# Side-chain swaps in a nanobody against a YlbF family regulator

The starting design was a nanobody modelled against a helical surface of a YlbF family regulator from Phascolarctobacterium. All structures and binding outcomes here were computed, and none was measured.

Target sequence: MNVYDCANELAKALKESHEFKKLQEARVVLKKDAQAEELANDFIKLSSEIELAKYQKQEVDKEKEEKLQKLSSLLSLNPTAMEYLHAFMRFQMMMADITKTINDVVKEAVGE

Starting nanobody: QVQLQESGGGLVQPGGSLRLSCAASGFTFSRYFMYWVRQAPEKGLEWVSTIFPNGGISYYKDSVKGRFTVSRDNAKNTLYLQMNSLKPEDAAQYYCAREDDYGSAFSYGEYRGQGTQVTVSS

A model of the two together, with the target as the first chain:
Amino acid sequence: MNVYDCANELAKALKESHEFKKLQEARVVLKKDAQAEELANDFIKLSSEIELAKYQKQEVDKEKEEKLQKLSSLLSLNPTAMEYLHAFMRFQMMMADITKTINDVVKEAVGE
Amino acid sequence: QVQLQESGGGLVQPGGSLRLSCAASGFTFSRYFMYWVRQAPEKGLEWVSTIFPNGGISYYKDSVKGRFTVSRDNAKNTLYLQMNSLKPEDAAQYYCAREDDYGSAFSYGEYRGQGTQVTVSS
Repeated sequence: MNVYDCANELAKALKESHEFKKLQEARVVLKKDAQAEELANDFIKLSSEIELAKYQKQEVDKEKEEKLQKLSSLLSLNPTAMEYLHAFMRFQMMMADITKTINDVVKEAVGE
Repeated sequence: QVQLQESGGGLVQPGGSLRLSCAASGFTFSRYFMYWVRQAPEKGLEWVSTIFPNGGISYYKDSVKGRFTVSRDNAKNTLYLQMNSLKPEDAAQYYCAREDDYGSAFSYGEYRGQGTQVTVSS
């Protein structure tokens, strides 16, 4: 089996995973609620920017932190947005594990 | 089997501080959202704080924002709640909780420890 066939099988396995299915289900519900969708997308965008800054040991923008705290309060009252956020985070964790597996092979190939 | 054990409660004066700990075992701690919840006498469970699996994002009930800080050490399977500027209304039995297996939001009802008592006396 060549590398490209394996990549297609991985994509198939991803689409069949519990994490992918839960995320798709939550997205269907989210799309029916424009306010929840905007809230979830804004929160994910801001949290990703803040996490990247912390990972890079940079100063976090105070305005972003304050906005995130406001969005957090709204999230706690919006089950639809919160269900999407949980499903999104679980899926991102699975993708991070897969990425690490591939990156470990790259490191071995270059002698690191 | 999921096990959660809270500690660090006690009696403090208003304005005082406490640091709660929660030792977790029986599951892969680093893969779960974790919660702090509390229960005052004759009241239902009240959500206090949530922290993401990687510890990078946390959020809080409005009344504790700025006073409480949740954190986790995934290498030690331990969840923490630093409580500063404590008020009489913060007095409660505090529980750490794990999200349920279905990934449902606000899913702190099934997997909780025994709790630790926080008392704030004037």

Numbering runs sequentially along each chain, without an antibody scheme. The nanobody's CDR2 laid Phe52 against target Phe43, Leu85 and Met89, with its Ile57 and Tyr59 extending the footprint. In CDR1, Arg31 formed a salt bridge with target Asp97. In CDR3, Glu99 paired with target His86 and Arg90, while Ala105 and Phe106 rested on target Met82. Each step began from the best design so far, called the template.

## Step 1: p.Phe52Trp

With p.Phe52Trp introduced, the predicted verdict for binding was a large improvement. The tryptophan in CDR2 met the same target residues as the phenylalanine had: Phe43, Leu85 and Met89. Its larger ring probably covered this hydrophobic patch more fully. In the framework, Lys65 gained a hydrogen bond to target Ser76 as Trp47 lost touch with that serine. This variant became the template.

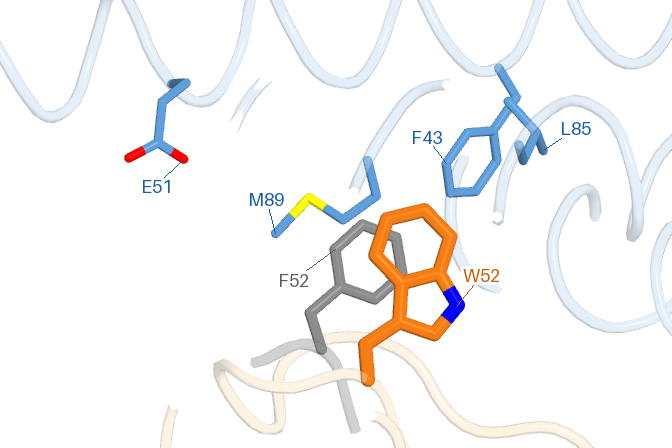
The p.Phe52Trp swap, old side chain gray and new one orange, with target Phe43, Glu51, Leu85 and Met89 in blue. In every panel, a dashed line is a polar contact in that particular model; the text goes by what most predictions agree on, which may be fewer bonds.

## Step 2: p.Tyr59Arg and p.Phe106Thr

The computed outcome of p.Tyr59Arg with p.Phe106Thr was a greatly destabilized complex. In the template, CDR2 Tyr59 lay against target Leu75, Ser76 and Met82, and CDR3 Phe106 against target Pro79, Met82 and Glu83. The variant could not be placed reliably, so its contacts were unknown. Trading both rings around that methionine for charged or polar groups plausibly cost hydrophobic burial. The template was kept.

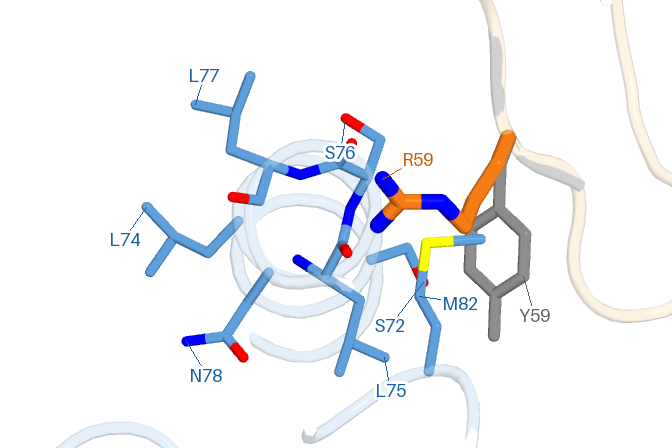
The p.Tyr59Arg swap, laid onto the earlier pose, near target Ser72, Leu75, Ser76 and Met82.

## Step 3: p.Tyr35Asn and p.Tyr59Ile

Predicted binding with p.Tyr35Asn and p.Tyr59Ile worsened. CDR1 Tyr35 had only grazed target His86, and asparagine found no lasting partner. In CDR2, Ile59 touched target Ser72 instead of Leu75, Ser76 and Met82, and binder Lys65 lost its hydrogen bond to target Ser76. Isoleucine's shorter reach may have mattered, though the swaps were not separated. Neither was carried forward.

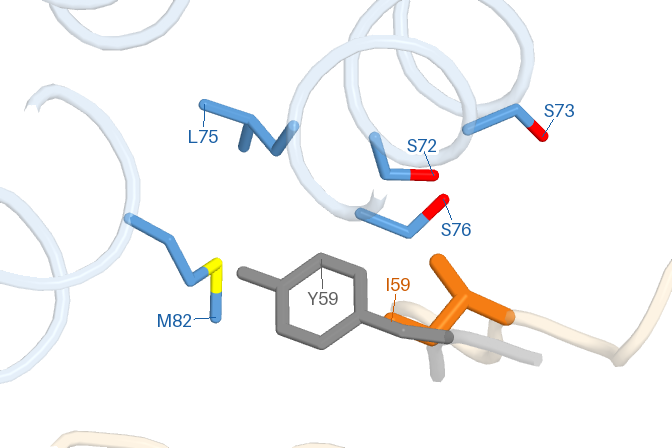
The p.Tyr59Ile swap with target Ser72, Leu75, Ser76 and Met82.

## Step 4: p.Gly103Ser

Once p.Gly103Ser was made, the modelled interaction was badly undermined. CDR3 Gly103 had skimmed target His18, Lys22 and His86. Serine gained a backbone hydrogen bond to target Lys22, while binder Lys65 lost its bond to target Ser76. That exchange did not explain so large a drop; perhaps the loop needed a conformation that glycine adopts more easily. The template stayed.

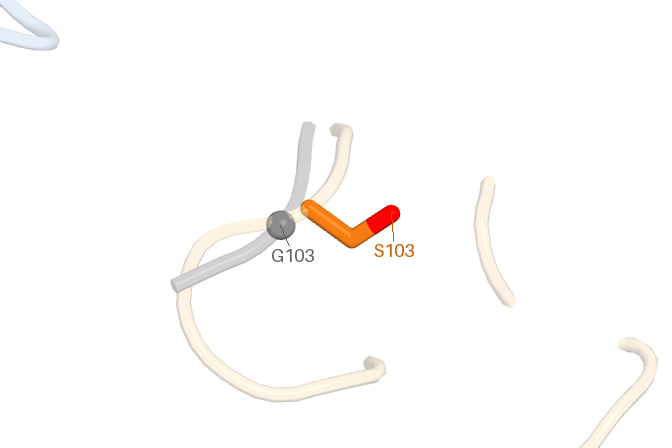
The p.Gly103Ser swap, with no target residue near enough to be drawn.

## Step 5: p.Phe33Leu and p.Gly56Phe

Next to the template, the variant with p.Phe33Leu and p.Gly56Phe was predicted to bind better. In CDR1, Leu33 kept the old contact with target Met89 but gave up His86. In CDR2, where Gly56 had no stable contact in the template, Phe56 lay along target Glu51, Lys54 and Tyr55 and made a backbone hydrogen bond to that lysine.

The pose shifted too: binder Asn54 gained a hydrogen bond to target Glu51, and binder Tyr59 left target Leu75 and Ser76. The surface buried by the new ring was a plausible benefit, but neither swap was tested alone. Both entered the template.

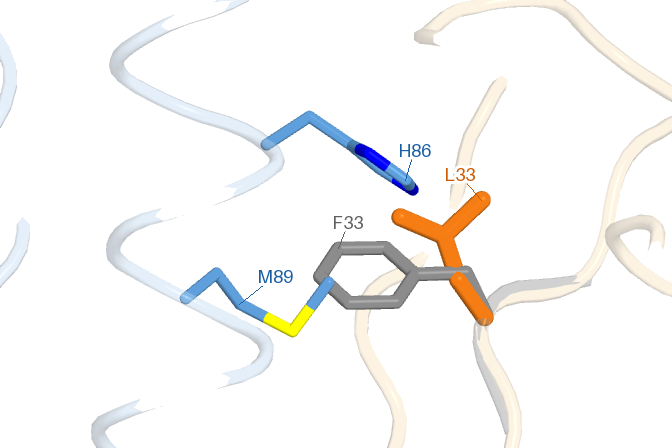
The p.Phe33Leu swap, with the old binder laid onto the new pose, beside target His86 and Met89.

## Step 6: p.Ile57Phe and p.Tyr59Phe

The short version for p.Ile57Phe with p.Tyr59Phe was better predicted binding. In CDR2, Phe57 kept the isoleucine's partners, target Phe43, Ser47, Ile50, Glu51 and Leu68. Binder Phe59 retained target Phe43 and Ser72 and added Leu75 and Met82, a greasy spot that may suit a ring without a hydroxyl. Although binder Phe56 lost its backbone bond to target Lys54, binder Arg31 gained one to target Arg90. The pair was carried forward.

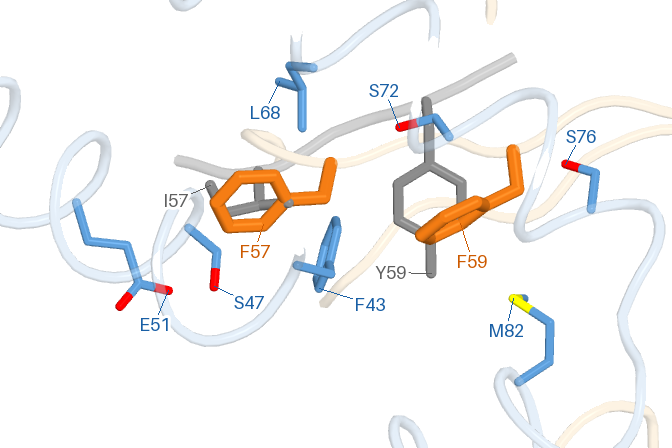
The p.Ile57Phe and p.Tyr59Phe swaps among target Phe43, Ser47, Glu51, Leu68, Ser72 and Met82.

## Step 7: p.Asn54His and p.Phe57Ile

With p.Asn54His and p.Phe57Ile introduced, the computed verdict for binding was impairment. In CDR2, His54 preserved the hydrogen bond to target Glu51, but Ile57 reached only target Phe43, losing Ser47, Ile50, Glu51 and Leu68. The contacts pointed toward the missing ring, without clearing the histidine. The template was unchanged.

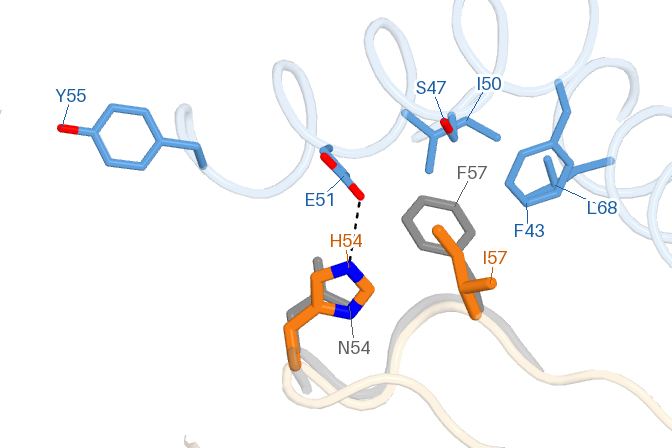
The p.Phe57Ile and p.Asn54His swaps with target Phe43, Ser47, Ile50, Glu51, Tyr55 and Leu68.

## Step 8: p.Arg31Lys and p.Phe59Tyr

The predicted outcome of p.Arg31Lys with p.Phe59Tyr was a much less stable complex. CDR1 Lys31 reproduced arginine's contacts with target Arg90, Met93 and Asp97. Binder Tyr59 kept target Met82 but exchanged Phe43, Ser72 and Leu75 for Ser76, and binder Asn54 lost its bond to target Glu51. Accommodating the hydroxyl may have disturbed CDR2, although the lysine could also have contributed. Both swaps were dropped.

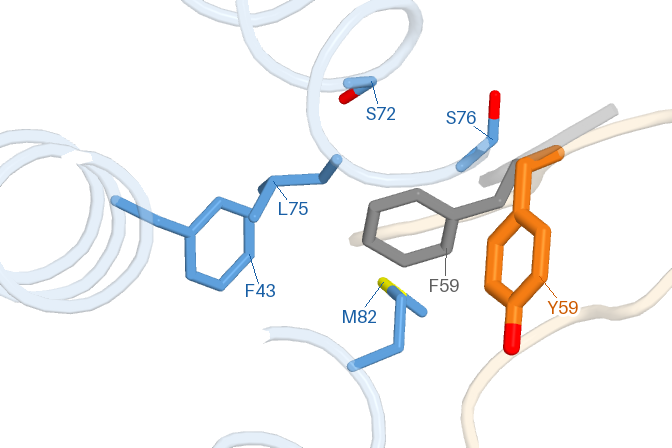
The p.Phe59Tyr swap with target Phe43, Ser72, Leu75, Ser76 and Met82.

## Step 9: p.Ala105Asn

Modelled binding with p.Ala105Asn worsened sharply. CDR3 Ala105 had nestled against target Met82, Glu83 and His86, with a backbone hydrogen bond to the glutamate. Asparagine added a backbone bond to the histidine but lost the methionine, and binder Phe57 slipped off target Ile50 and Glu51. A larger, polar group probably fitted poorly where a methyl had sat. The template kept alanine.

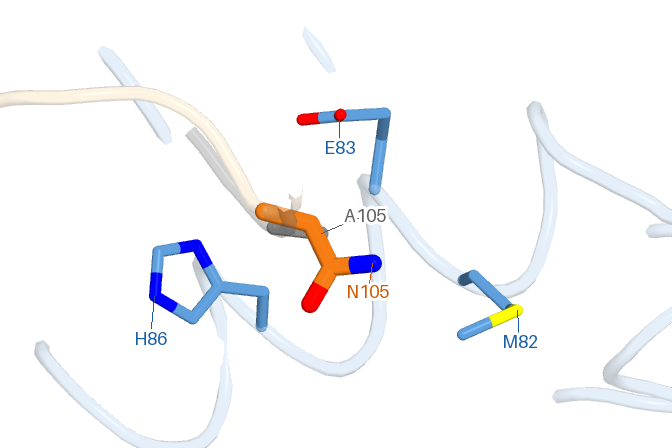
The p.Ala105Asn swap beside target Met82, Glu83 and His86.

## Step 10: p.Tyr32His and p.Ala105Val

Once p.Tyr32His and p.Ala105Val were made, the predicted interaction was severely weakened. CDR1 Tyr32 had brushed target Arg90, whereas histidine made no consistent contact. CDR3 Val105 retained all of alanine's contacts, but elsewhere binder Leu33, Asn54 and Phe57 lost target Met89, Glu51 and Ile50, respectively. The branched valine may have nudged the nanobody out of register, or the histidine may have altered CDR1. Neither was retained.

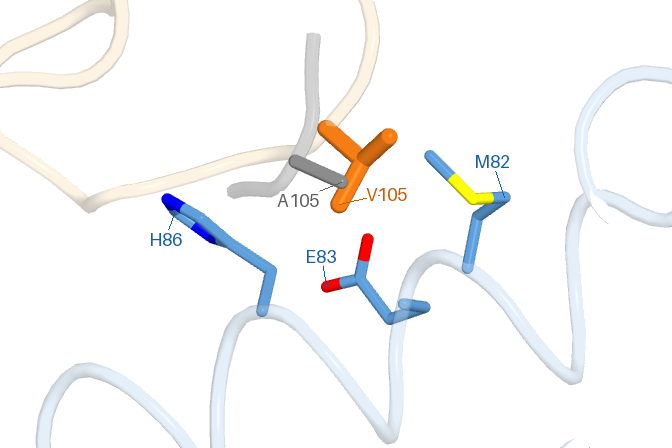
The p.Ala105Val swap beside target Met82, Glu83 and His86.

## Step 11: p.Phe106Gly

Next to the template, the p.Phe106Gly variant was expected to bind worse. Removing this CDR3 ring removed its contact with target Met82, and neighbouring binder Ala105 lost that methionine too. A new hydrogen bond from binder Ser104 to target Lys22 apparently did not repay the lost hydrophobic cover. The template kept phenylalanine.

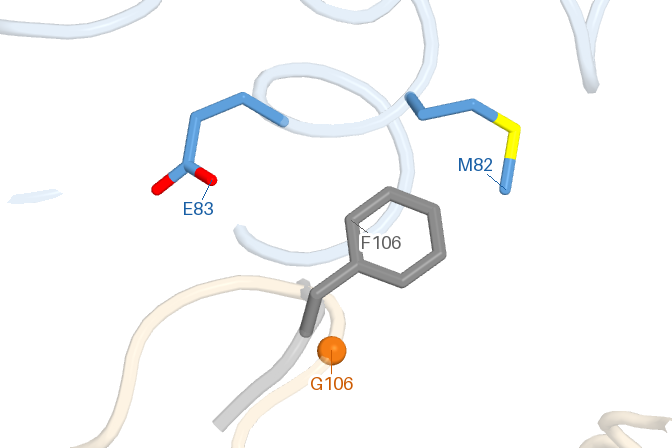
The p.Phe106Gly swap near target Met82 and Glu83.

## Step 12: p.Arg31Lys and p.Ser104Asn

The short version for p.Arg31Lys with p.Ser104Asn was far worse predicted binding. CDR1 Lys31 held the salt bridge to target Asp97 but this time lost Arg90 and Met93. In CDR3, where Ser104 had made only glancing contacts, asparagine hydrogen-bonded to target Lys22, while binder Tyr102 and Ala105 lost target His18 and Met82, respectively. Either swap could have loosened the fit, and the template stood.

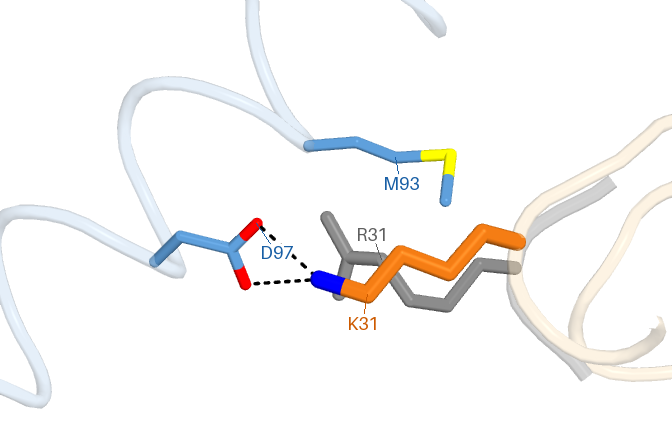
The p.Arg31Lys swap with target Met93 and Asp97.

## Step 13: p.Ala105Pro

With p.Ala105Pro introduced, the modelled verdict for binding was severe impairment. Proline still touched target Met82, Glu83 and His86, but the backbone hydrogen bond from CDR3 to that glutamate disappeared. Proline has no amide hydrogen to donate and also constrains the loop, either of which could have been costly. The swap was set aside.

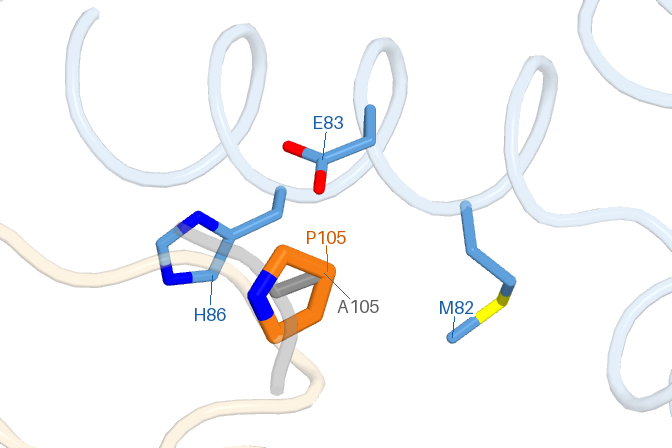
The p.Ala105Pro swap beside target Met82, Glu83 and His86.

## Step 14: p.Trp52Tyr and p.Phe59Tyr

The computed outcome of p.Trp52Tyr with p.Phe59Tyr was a strongly destabilized complex. Binder Trp52 had covered target Phe43, Leu85 and Met89, and binder Phe59 had met target Phe43, Ser72, Leu75 and Met82. No trustworthy placement emerged for the variant, so it was only an inference that hydroxyls on both CDR2 rings suited this largely nonpolar surface poorly. The template remained.

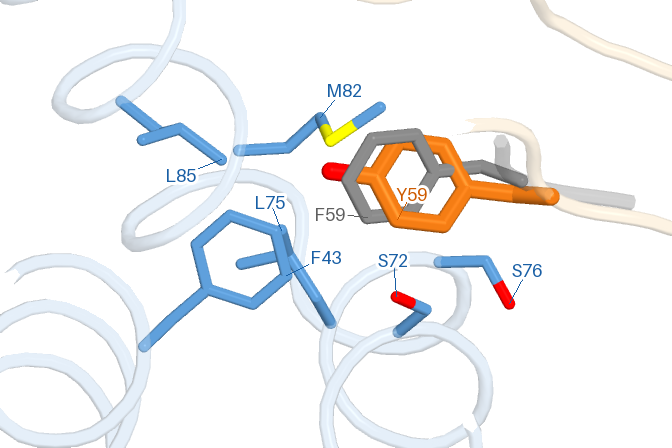
The p.Phe59Tyr swap among target Phe43, Ser72, Leu75, Met82 and Leu85.

## Step 15: p.Tyr102Phe

Predicted binding with p.Tyr102Phe held about level. Either ring at this CDR3 position leaned on target His18, suggesting that the hydroxyl contributed little. With no clear gain, the template kept tyrosine.

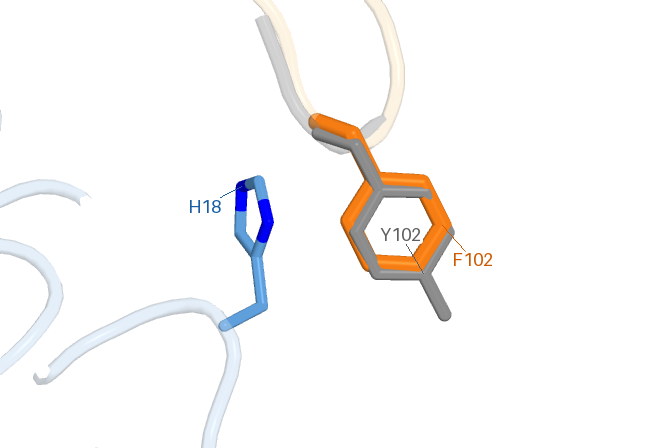
The p.Tyr102Phe swap next to target His18.

## Step 16: p.Trp52Thr

Once p.Trp52Thr was made, the computed interaction was greatly undermined. The short threonine in CDR2 lost target Phe43 and Leu85 and scarcely reached Met89. Together with step 1, this suggested that the patch rewarded a broad hydrophobic ring. Tryptophan stayed in the template.

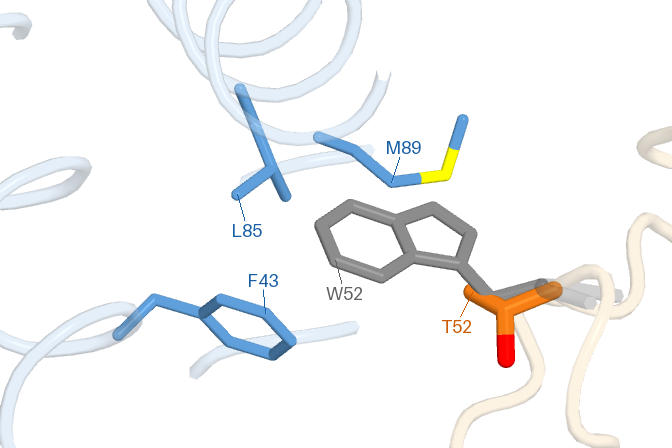
The p.Trp52Thr swap with target Phe43, Leu85 and Met89.

## Step 17: p.Phe56Met and p.Ala105Pro

Next to the template, the variant with p.Phe56Met and p.Ala105Pro was predicted to bind far worse. CDR2 Met56 kept target Glu51 and Lys54 but lost Tyr55. CDR3 Pro105 lost target Met82 and the backbone bond to Glu83. Proline alone had already caused a large drop, so the effect of the methionine swap could not be judged. Neither was adopted.

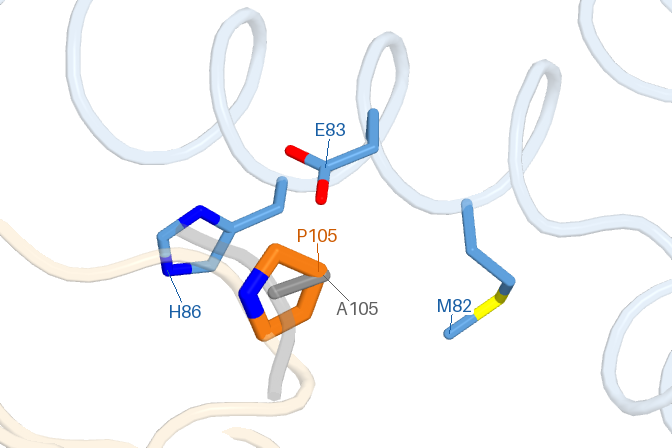
The p.Ala105Pro swap with target Met82, Glu83 and His86.

## The resulting design

The best design was the step 6 variant, carrying p.Phe33Leu, p.Phe52Trp, p.Gly56Phe, p.Ile57Phe and p.Tyr59Phe. It was predicted to bind far better than the start, and its interface was modelled with confidence.

Final nanobody: QVQLQESGGGLVQPGGSLRLSCAASGFTFSRYLMYWVRQAPEKGLEWVSTIWPNGFFSFYKDSVKGRFTVSRDNAKNTLYLQMNSLKPEDAAQYYCAREDDYGSAFSYGEYRGQGTQVTVSS

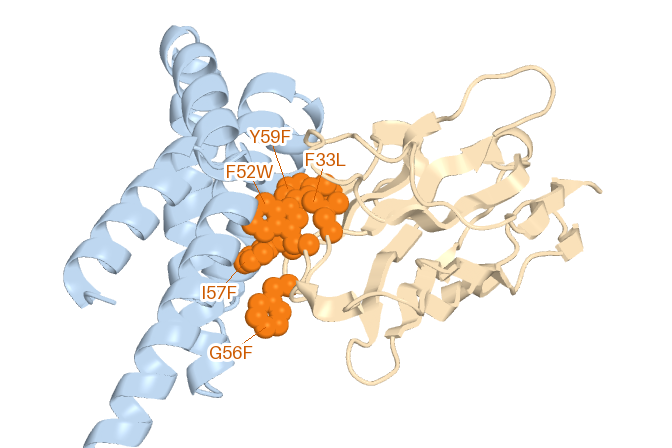
The whole final complex, target pale blue and nanobody pale orange, with side chains that differ from the start as orange spheres.

## What this target wants from a binder

The predictions favored an aromatic, hydrophobic CDR2. The clearest case was tryptophan at binder position 52, over target Phe43, Leu85 and Met89. Phenylalanines at binder positions 56, 57 and 59 extended the cover from target Tyr55 through Ile50 and Leu68 to Leu75 and Met82, although their support, like that for binder Leu33, came only from paired swaps.

In CDR3, the predictions favored glycine at 103, a small alanine at 105 with its backbone free to bond to target Glu83, and a ring at 106 against target Met82. Binder position 102 accepted tyrosine or phenylalanine. The salt bridges from binder Arg31 to target Asp97 and binder Glu99 to target Arg90 persisted, though the glutamate was never varied and lysine at 31 fared poorly only in paired swaps.

The models argued against shrinking binder positions 52 or 106, enlarging 103 or 105 and, less certainly, placing a hydroxyl or charge at 59. An extra hydrogen bond from CDR3 was no assurance of better predicted binding, since several variants gained one and still fell behind.